Researcher: The target is a DNA-binding transcriptional regulator of the LysR family, from Micrococcales; the chain shown may be one domain of it. The binder is a 76-residue miniprotein.
Target sequence: MAHTASLLETMEQAEADLAASLTTVTGTVRIAVFQSAALALMPETLTRMSRTYPEVRIEMIQREPETALHETWARDFDLVIAEQYPGHAAPRYPELDRVRLTTDAIRLAVPPASDGGTAVSSISSIEDTAELAWVMEPRGAASRHWAEQACRSAGFEPDVRYETADLQAQIRLIESGNAVALMPDLVWTGRDTTARLLDLPGKPRRTVFTSVRRSSAKRPAILAARETLAATAGAVAADVAG
Starting binder: DDDDDFLSDEAVEAFAELLARFVRPLENPAANEIRFELLEGPMTQLFRKHLGLSKEQADKLYAEVRAEAREILKEQ

Backbone model:
């Protein structure tokens, strides 16, 4: 009985101490993020951070993943959100960790059947796009390399008629009937599209991961940011599956 | 190990249930594991302060409590 009462008092104190510790997390986390993750994950992440960890300041800059990893190694950022396409290794730095955040499907996006005529309405696979205009990211992007290899594996060289790093521009070109593209599913978070989205053989997925310097990985503000990103990514995955 | 057992199984489970409430059981497993890391400092400090444990003892107790909390979260 005395032992039980002492445990209950300790548990009440523990609960109060844990609650206080979460509301006093402080510091600045400088985040580098690529476009589709910024669109899909950062709005809700920032909202959750401000509610749960109001004393943590997030600063965000959009960067290409390979540049962001190097700049984080060089201490320009505290946390990078980066990507890895199937069969394409992202650069590794021994001083940085790498923690999987989420994955998303890569699908073929084609114009609405009503806008593209008979050639568009009959598209059922990537091979059917061999004579169509493609839009891709610039050379040097992992997505560009991967998309070109997917077309070659399907037996053709893509007519990359349009080049832009702006995924929103790519979506507009597809929806208007002017292009096809391979698109990662995160870009569709929180939006409707008139594009037809077709699975690729093998249903390939890219991996999205976070990376921080190992020496700072246990900073409470970095742990808070990573926890919040993981929670947001889980909610986004559930919504897409639904 | 018996020579490292500082609390009854019921007490370990009580701390595990408390910890599980703070890790938010509707989060995905990756978020839960990161929250466990965030709470390690506060929990081990609590063990040292209120249970009189050394750092080494508190770390070991936290590992046990965390493992049990992880099992609790799987059962929901």
């Amino acid at each position: 009985m005395a032992h039980t009462a002492s445990l209950l008092e300790t548990m009440e104190q523990a609960e109060a101490d844990l609650a206080a510790s979460l509301t006093t997390v402080t510091g600045t986390v400088r985040i580098a993020v690529f476009q589709s993750a910024a669109l899909a994950l950062m709005p809700e992440t920032l909202t959750r951070m401000s509610r749960t960890y109001p004393e943590v300041r997030i600063e965000m800059i959009q960067r290409e993943p390979e540049t962001a990893l190097h700049e984080t190694w060089a201490r320009d950022f505290d946390l990078v959100i980066a990507e890895q396409y199937p069969g394409h290794a992202a650069p590794r730095y021994p001083e940085l960790d790498r923690v999987r955040l989420t994955t998303d499907a890569i699908r073929l996006a084609v114009p609405p059947a009503s806008d593209g005529g008979t050639a568009v309405s009959s598209i059922s696979s990537i091979e059917d796009t061999a004579e169509l205009a493609w839009v891709m990211e610039p050379r040097g992007a992992a997505s560009r390399h991967w998309a070109e290899q997917a077309c070659r594996s399907a037996g053709f060289e893509p007519d990359v008629r349009y080049e832009t790093a702006d995924l929103q521009a790519q979506i507009r070109l597809i929806e208007s009937g002017n292009a096809v593209a391979l698109m990662p599913d995160l870009v569709w978070t929180g939006r409707d599209t008139t594009a037809r989205l077709l699975d690729l053989p093998g249903k390939p997925r890219r991996t999205v991961f976070t990376s921080v310097r190992r020496s700072s990985a246990k900073r409470p503000a970095i742990l808070a940011a990573r926890e919040t990103l993981a929670a947001t990514a889980g909610a986004v995955a559930a919504d897409v599956a639904g | 190990d018996d020579d490292d057992d500082f609390l009854s199984d019921e007490a370990v489970e009580a701390f595990a249930e408390l910890l599980a409430r703070f890790v938010r059981p509707l989060e995905n497993p990756a978020a839960n594991e990161i929250r466990f890391e965030l709470l390690e400092g506060p929990m081990t400090q609590l063990f040292r302060k209120h249970l009189g444990l050394s750092k080494e003892q508190a770390d070991k107790l936290y590992a046990e409590v965390r493992a049990e909390a992880r099992e609790i979260l799987k059962e929901q």
Every structure here is modelled, and each change in binding reflects how a structure prediction model scores that variant's interface, not a measurement. The first design carries R24L, E27P and L51F. What do those positions do in the baseline?

Modeller: Very little. R24, on helix 1, has no steady contact with the target. E27, in the loop after it, only grazes target R48 and A231, and L51, on helix 2, just reaches target T10. The design is predicted to bind much worse, so the starting binder remains the baseline. Yet P27 now rests on A231 and F51 on T10, while L24 still touches nothing. The contacts don't explain the drop, and the three mutations can't be told apart.

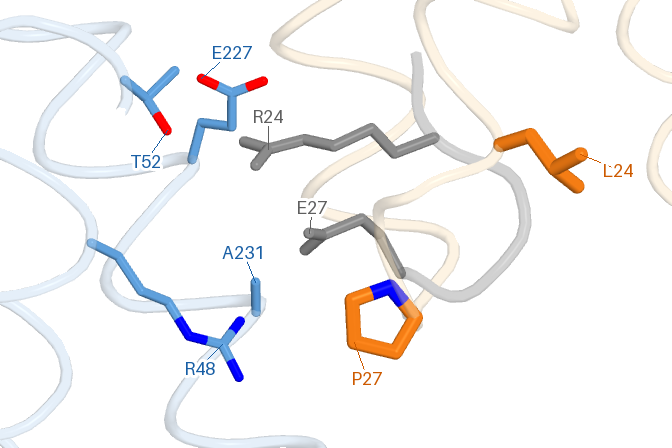
Close-up of E27P and R24L near target R48, T52, E227 and A231, with old side chains in gray, new ones in orange and target residues in blue. The close-ups each come from a single predicted structure, whose polar contacts are dashed; the text follows the consensus of the predictions, so the two can differ.

Researcher: The next design has L18I, E37W and M43K. Where do those side chains sit?

Modeller: L18 is central to helix 1, set among target M11, A14, E15 and L18. On helix 2, E37 lies against target L223 and M43 against target L18. By the model, this design is far less likely to bind, and the baseline stays. No reliable placement on the target emerges, so there are no new contacts to read. K43 would put a charge beside a leucine, which may contribute, but the combination hides each mutation's share.

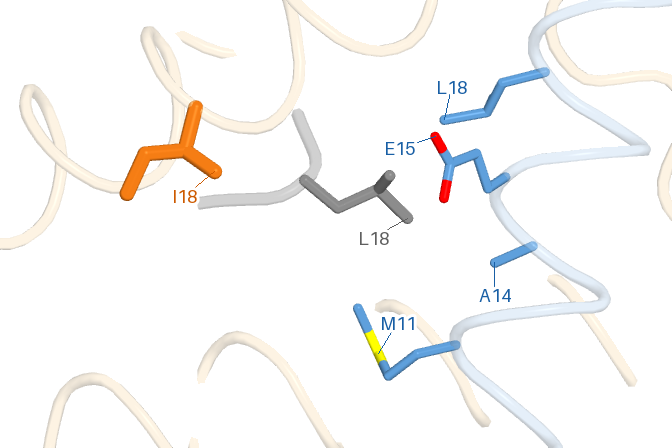
Close-up of L18I, laid onto the earlier design's pose, with target M11, A14, E15 and L18.

Researcher: Now a single mutation, A31W. What is alanine doing there?

Modeller: A31 is near the start of helix 2, against target A230 and A231, small residues meeting small residues. The predicted effect of tryptophan is strongly negative, and the baseline is unchanged. The model no longer settles on a way for the binder to dock. Since nothing else changed, the result belongs to this mutation, and the likely reason is size: the large ring probably doesn't fit where a methyl group did.

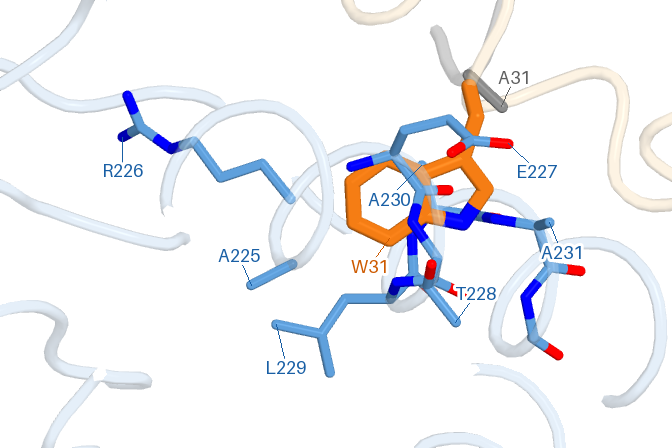
Close-up of A31W, laid onto the earlier design's pose, with target residues 225 to 232, including A230 and A231.

Researcher: Another single one: N28A, in the loop between the helices.

Modeller: N28's side chain hydrogen-bonds to the backbone of target A230, and the residue also lies against target G234. N28A is predicted to bind much worse, so N28 is kept. The modelled complex loses its definition here too. Alanine can't make that side-chain hydrogen bond, which is a plausible part of the reason.

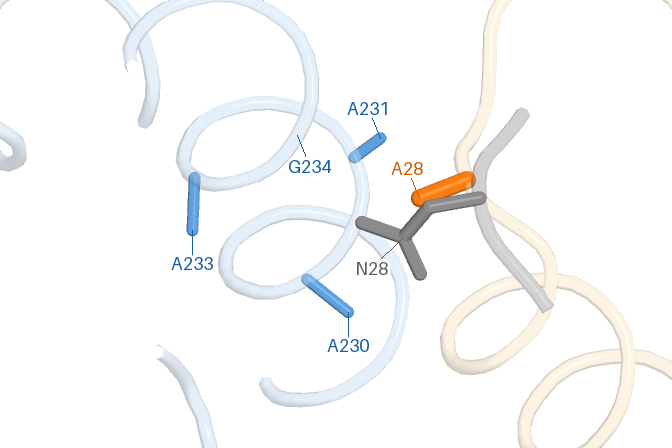
Close-up of N28A, laid onto the earlier design's pose, with target A230, A231, A233 and G234.

Researcher: What about A31G, M43R and L46D in one design?

Modeller: In the baseline, A31 touches target A230 and A231, M43 touches target L18, and L46, further along helix 2, touches target A14. The design comes out much less likely to bind, and none of it is carried forward. Its position on the target is too uncertain to give contacts. R43 and D46 both place charge where the baseline has nonpolar contact, a likely handicap, though A31G could matter as well.

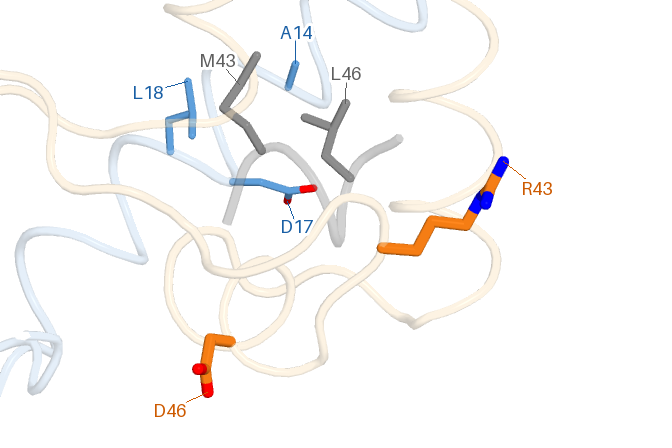
Close-up of L46D and M43R, laid onto the earlier design's pose, with target A14, D17 and L18.

Researcher: Next, F15H, I34F and L38Y. Those look like contact positions.

Modeller: They are. F15 on helix 1 covers target M11. I34 on helix 2 meets target L223, R226 and E227, and L38, one turn on, meets target Y53, P220 and L223. The predicted effect is strongly negative, and the baseline holds. This time the complex is still resolved. H15 stays on M11, and F34 keeps R226 and E227 but loses L223. Y38 gains hydrogen bonds to Y53 and E227 and a contact with L22, but gives up P220, while the neighbouring L39 loses L22. One reading is that the new hydrogen bonds don't repay the lost nonpolar contact.

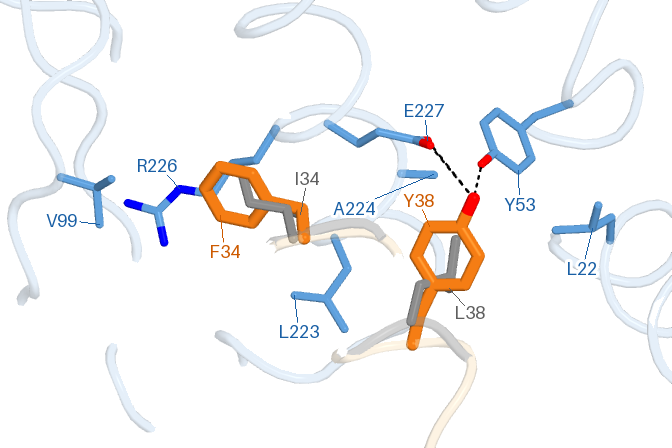
Close-up of L38Y and I34F with target L22, Y53, V99, L223, A224, R226 and E227.

Researcher: L38Y appears again, this time with E37Q and L51V.

Modeller: L38 has the contacts just described, E37 rests against target L223, and L51 only brushes target T10. Again the model expects much weaker binding, and the baseline stands. It offers no dependable pose, so the contacts can't say why. L38Y has now been in two poor designs, but never alone, so the evidence against it is only suggestive.

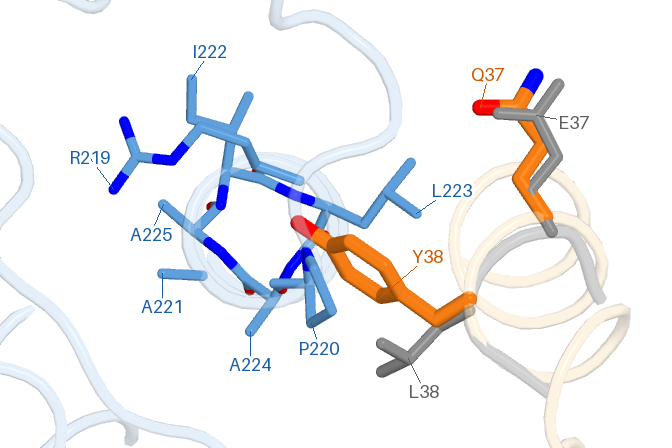
Close-up of L38Y and E37Q, laid onto the earlier design's pose, with target residues 219 to 225, including P220 and L223.

Researcher: The next set keeps all three positions nonpolar: F15M, M43I and L46W.

Modeller: The starting contacts are F15 with target M11, M43 with target L18, and L46 with target A14. This design, too, is predicted to bind much worse and leaves the baseline as it was. How it would sit on the target is unclear. Evidently, staying nonpolar isn't enough by itself. Shape and size probably count, W46 being much bulkier than leucine, but no single mutation can be blamed.

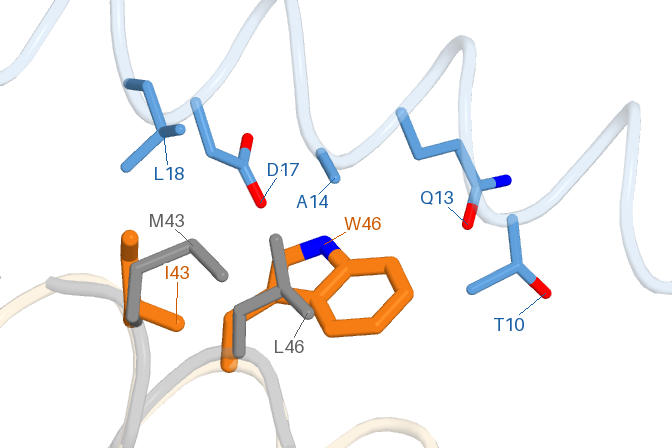
Close-up of L46W and M43I, laid onto the earlier design's pose, with target T10, Q13, A14, D17 and L18.

Researcher: A30E, T44W and L46F?

Modeller: A30, at the start of helix 2, barely reaches target A230. T44 has no steady contact, and L46 touches target A14. By the model the design is far less likely to bind, so all three positions revert. The interface can't be modelled with confidence. This adds a second bulky aromatic at 46 to the poor designs, but A30E and T44W cloud the reading.

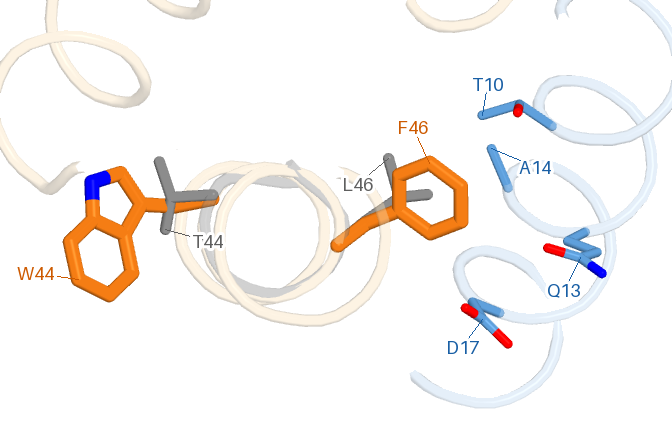
Close-up of L46F and T44W, laid onto the earlier design's pose, with target T10, Q13, A14 and D17.

Researcher: Then I34M, E37Y and E40Q.

Modeller: I34 sits among target L223, R226 and E227; E37 lies on L223; E40 has no steady contact. The predicted effect is again strongly negative, with no change to the baseline. The binder's placement is lost, and the contacts offer no explanation. I34M is a mild change in character, so it is hard to say whether it, E37Y or the combination does the harm.

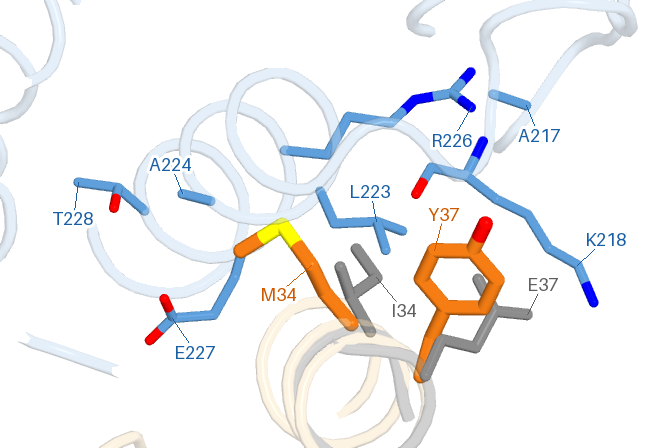
Close-up of I34M and E37Y, laid onto the earlier design's pose, with target K218, L223, R226, E227 and nearby residues.

Researcher: Position 34 comes up again, as I34E, alongside R24E and M43L.

Modeller: I34 has those same three neighbours, M43 touches target L18, and R24 makes no steady contact. This design is predicted to bind much worse than the baseline, which survives. No trustworthy pose comes with it. I34E would swap a nonpolar side chain for a negative one close to target E227, also negative, so repulsion is a reasonable suspect, though not an isolated one.

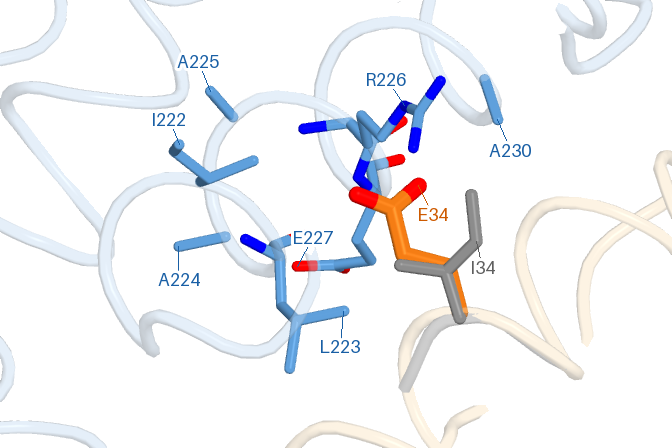
Close-up of I34E, laid onto the earlier design's pose, with target L223, R226, E227, A230 and nearby residues.

Researcher: N28A returns, now with P42A and L46F.

Modeller: N28 bonds to the backbone of target A230 and touches G234, P42 on helix 2 touches target S21, and L46 touches target A14. Much weaker binding is expected by the model, and the baseline is retained. The docked arrangement is again undefined. N28A alone had already done this, so it may be enough to account for the result, and the design says little about P42A or L46F.

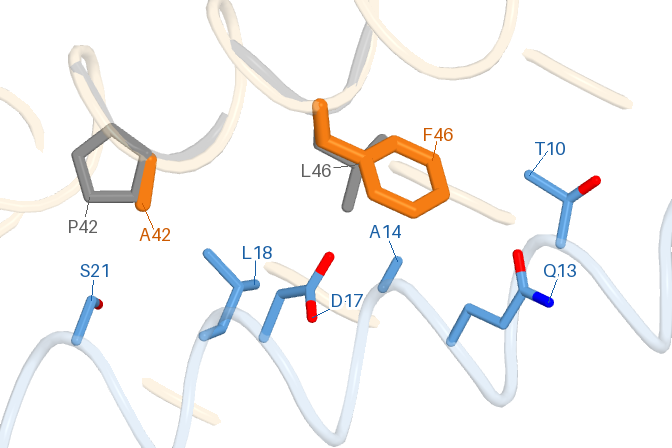
Close-up of L46F and P42A, laid onto the earlier design's pose, with target T10, Q13, A14, D17, L18 and S21.

Researcher: What of R35L, L38F and L46G?

Modeller: R35, on helix 2, forms a salt bridge with target E227 and a hydrogen bond with target Y53. L38 touches Y53, P220 and L223, and L46 touches A14. The design is far less likely to bind, according to the model, and isn't adopted. It has no well-defined pose. Leucine can't replace arginine's charge opposite E227, which probably hurts, but the other two mutations also alter contact positions.

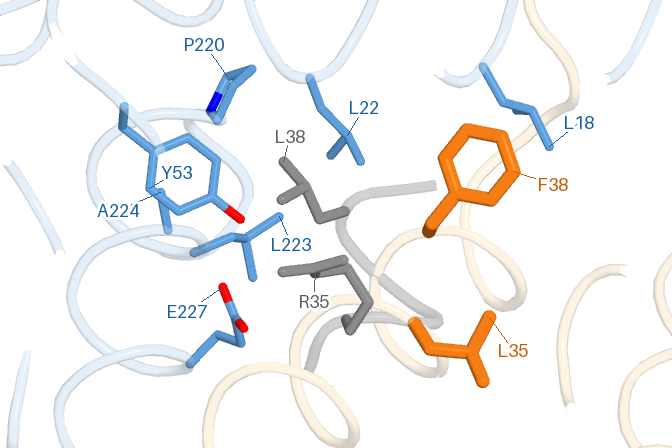
Close-up of L38F and R35L, laid onto the earlier design's pose, with target L18, L22, Y53, P220, L223, A224 and E227.

Researcher: And A31Q, I34A and L46E together?

Modeller: A31 lies against target A230 and A231, I34 against L223, R226 and E227, and L46 against A14. The design is predicted to bind much worse, leaving the baseline in place. Once more, the model can't say where the binder would sit. I34A removes nonpolar bulk and L46E introduces charge at a nonpolar contact; either could matter, and their shares are unknown.

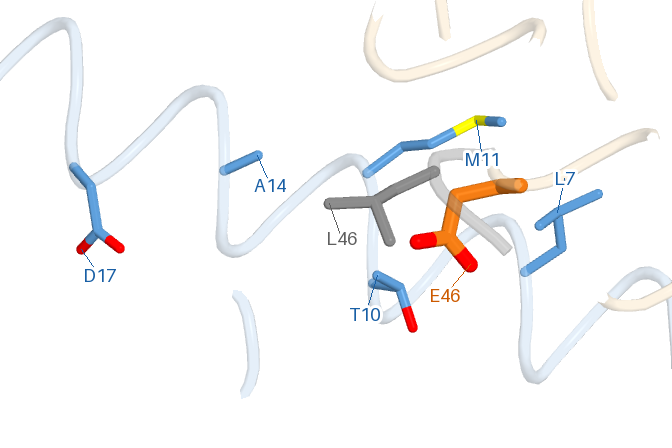
Close-up of L46E with target L7, T10, M11, A14 and D17.

Researcher: Next is L51S, alone.

Modeller: L51 barely reaches target T10. L51S is predicted to bind better, a plain gain, and becomes the new baseline. S51 itself has no steady contact. Elsewhere, binder F6 now touches T10, while N28 loses its hydrogen bond to the A230 backbone. So that bond isn't indispensable, and its loss can't be the whole story of N28A. Leucine was contributing little at 51, so a small polar residue probably costs little there; the gain itself isn't clearly explained.

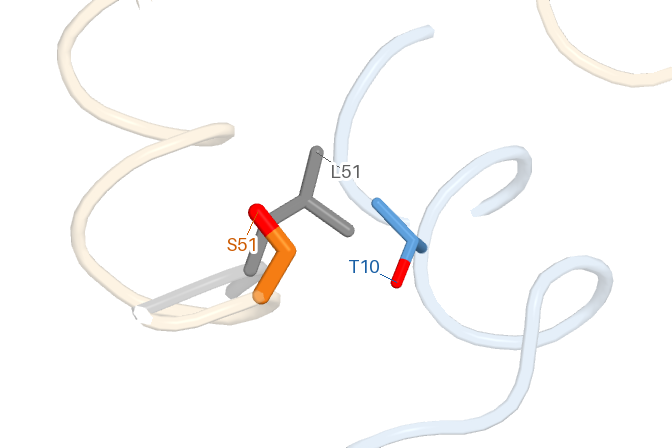
Close-up of L51S with target T10.

Researcher: On that baseline, A11E, E17A and L46I.

Modeller: A11, on helix 1, touches target L7, and E17 has no steady contact. L46 now touches target T10, Q13 and A14. The predicted effect is positive, again plainly so, and all three mutations join the baseline. I46 keeps A14 and trades T10 and Q13 for D17 and L18. E11 only grazes L7, and A17 touches nothing. N28 gains A231 and H50 gains T10, while F6 loses T10. Isoleucine keeps position 46 nonpolar at a similar size, which may help, but the gain belongs to the set.

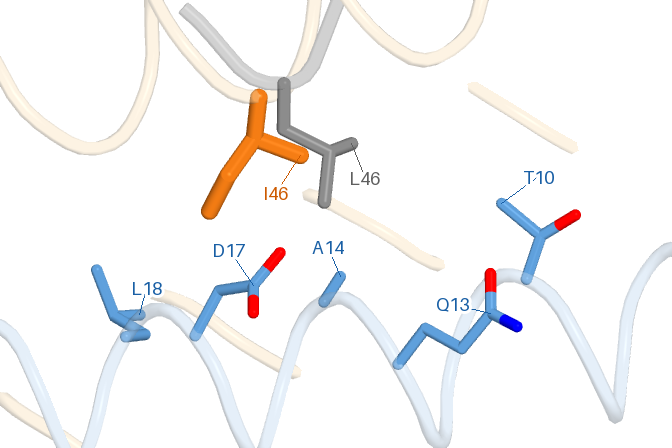
Close-up of L46I with target T10, Q13, A14, D17 and L18.

Researcher: Then A30Q, N32R and H50K on top of those.

Modeller: A30 barely reaches target A230, N32 has no steady contact, and H50 touches target T10. The design is more likely to bind, by the model, and it replaces the baseline. Q30's side chain hydrogen-bonds to the backbone of target R100, and the residue also rests on A230. R32 touches nothing, and K50 only grazes Q13. N28 moves from A231 to A230, A31 adds E227, and L38 adds L22. The new bond, which alanine's side chain couldn't make, is a likely contributor, but not one tested alone.

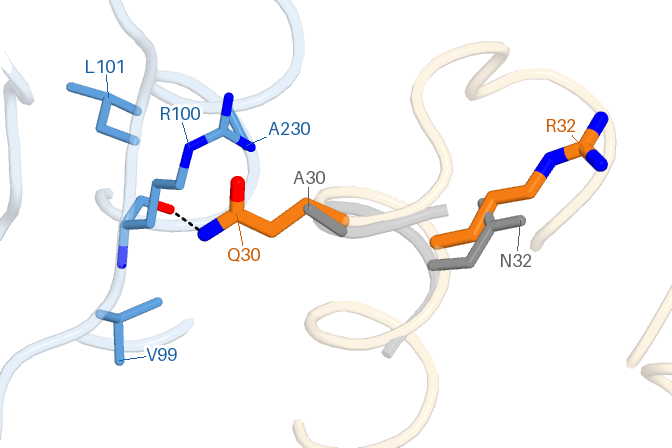
Close-up of A30Q and N32R with target V99, R100, L101 and A230.

Researcher: Which design is best overall?

Modeller: That last one. It carries L51S, A11E, E17A, L46I, A30Q, N32R and H50K, and is predicted to bind much better than the starting binder, with a confidently modelled interface. Whether it really binds is unknown.
Final binder: DDDDDFLSDEEVEAFAALLARFVRPLENPQAREIRFELLEGPMTQIFRKKSGLSKEQADKLYAEVRAEAREILKEQ

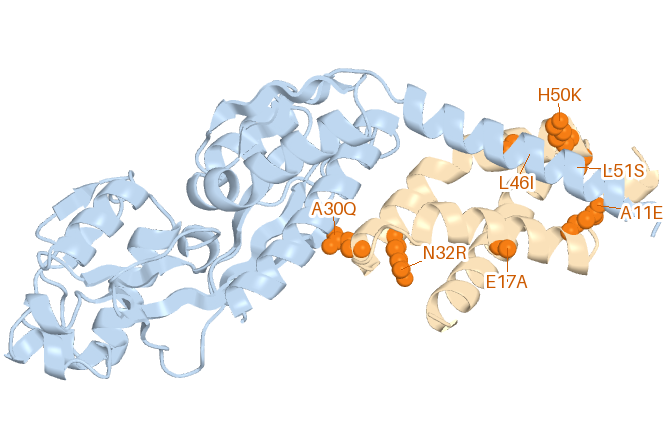
The whole final complex, with the target in pale blue, the binder in pale orange, and side chains that differ from the start as orange spheres.

Researcher: So what does this target want from a binder?

Modeller: The predictions favor a nonpolar core with a few well-placed polar partners. On helix 1, F15, L18 and F22 cover a target patch that includes M11, A14, L18 and L22, while R21 pairs with target E15. On helix 2, I34 and L38 meet L223, L39 meets L22, and M43 and I46 meet target L18. These positions seem to need nonpolar side chains of suitable shape. At 46, isoleucine is in a better design, while aromatic, charged and glycine versions all sit in much poorer ones, always with other mutations. The evidence at 15, 18, 34, 38 and 43 is likewise from combinations.

The clearest lessons come from single mutations. Position 31 favors a small residue beside A230 and A231, since tryptophan there is predicted to be very damaging. Position 28 favors asparagine over alanine, even though its hydrogen bond can be lost.

For polar contacts, the predictions favor keeping R35 opposite target E227 and Y53, and E37, which in the final model pairs with target K218. Glutamine at 30 looks useful for reaching the R100 backbone; glutamate there appeared only in a poor combination. At 51, where contact is slight, serine is favored over leucine.

What to avoid, on this evidence, is bulk at 31, and probably charge in the nonpolar core. Extra contacts alone aren't a reliable guide either: the first design gained some and was still predicted to bind much worse.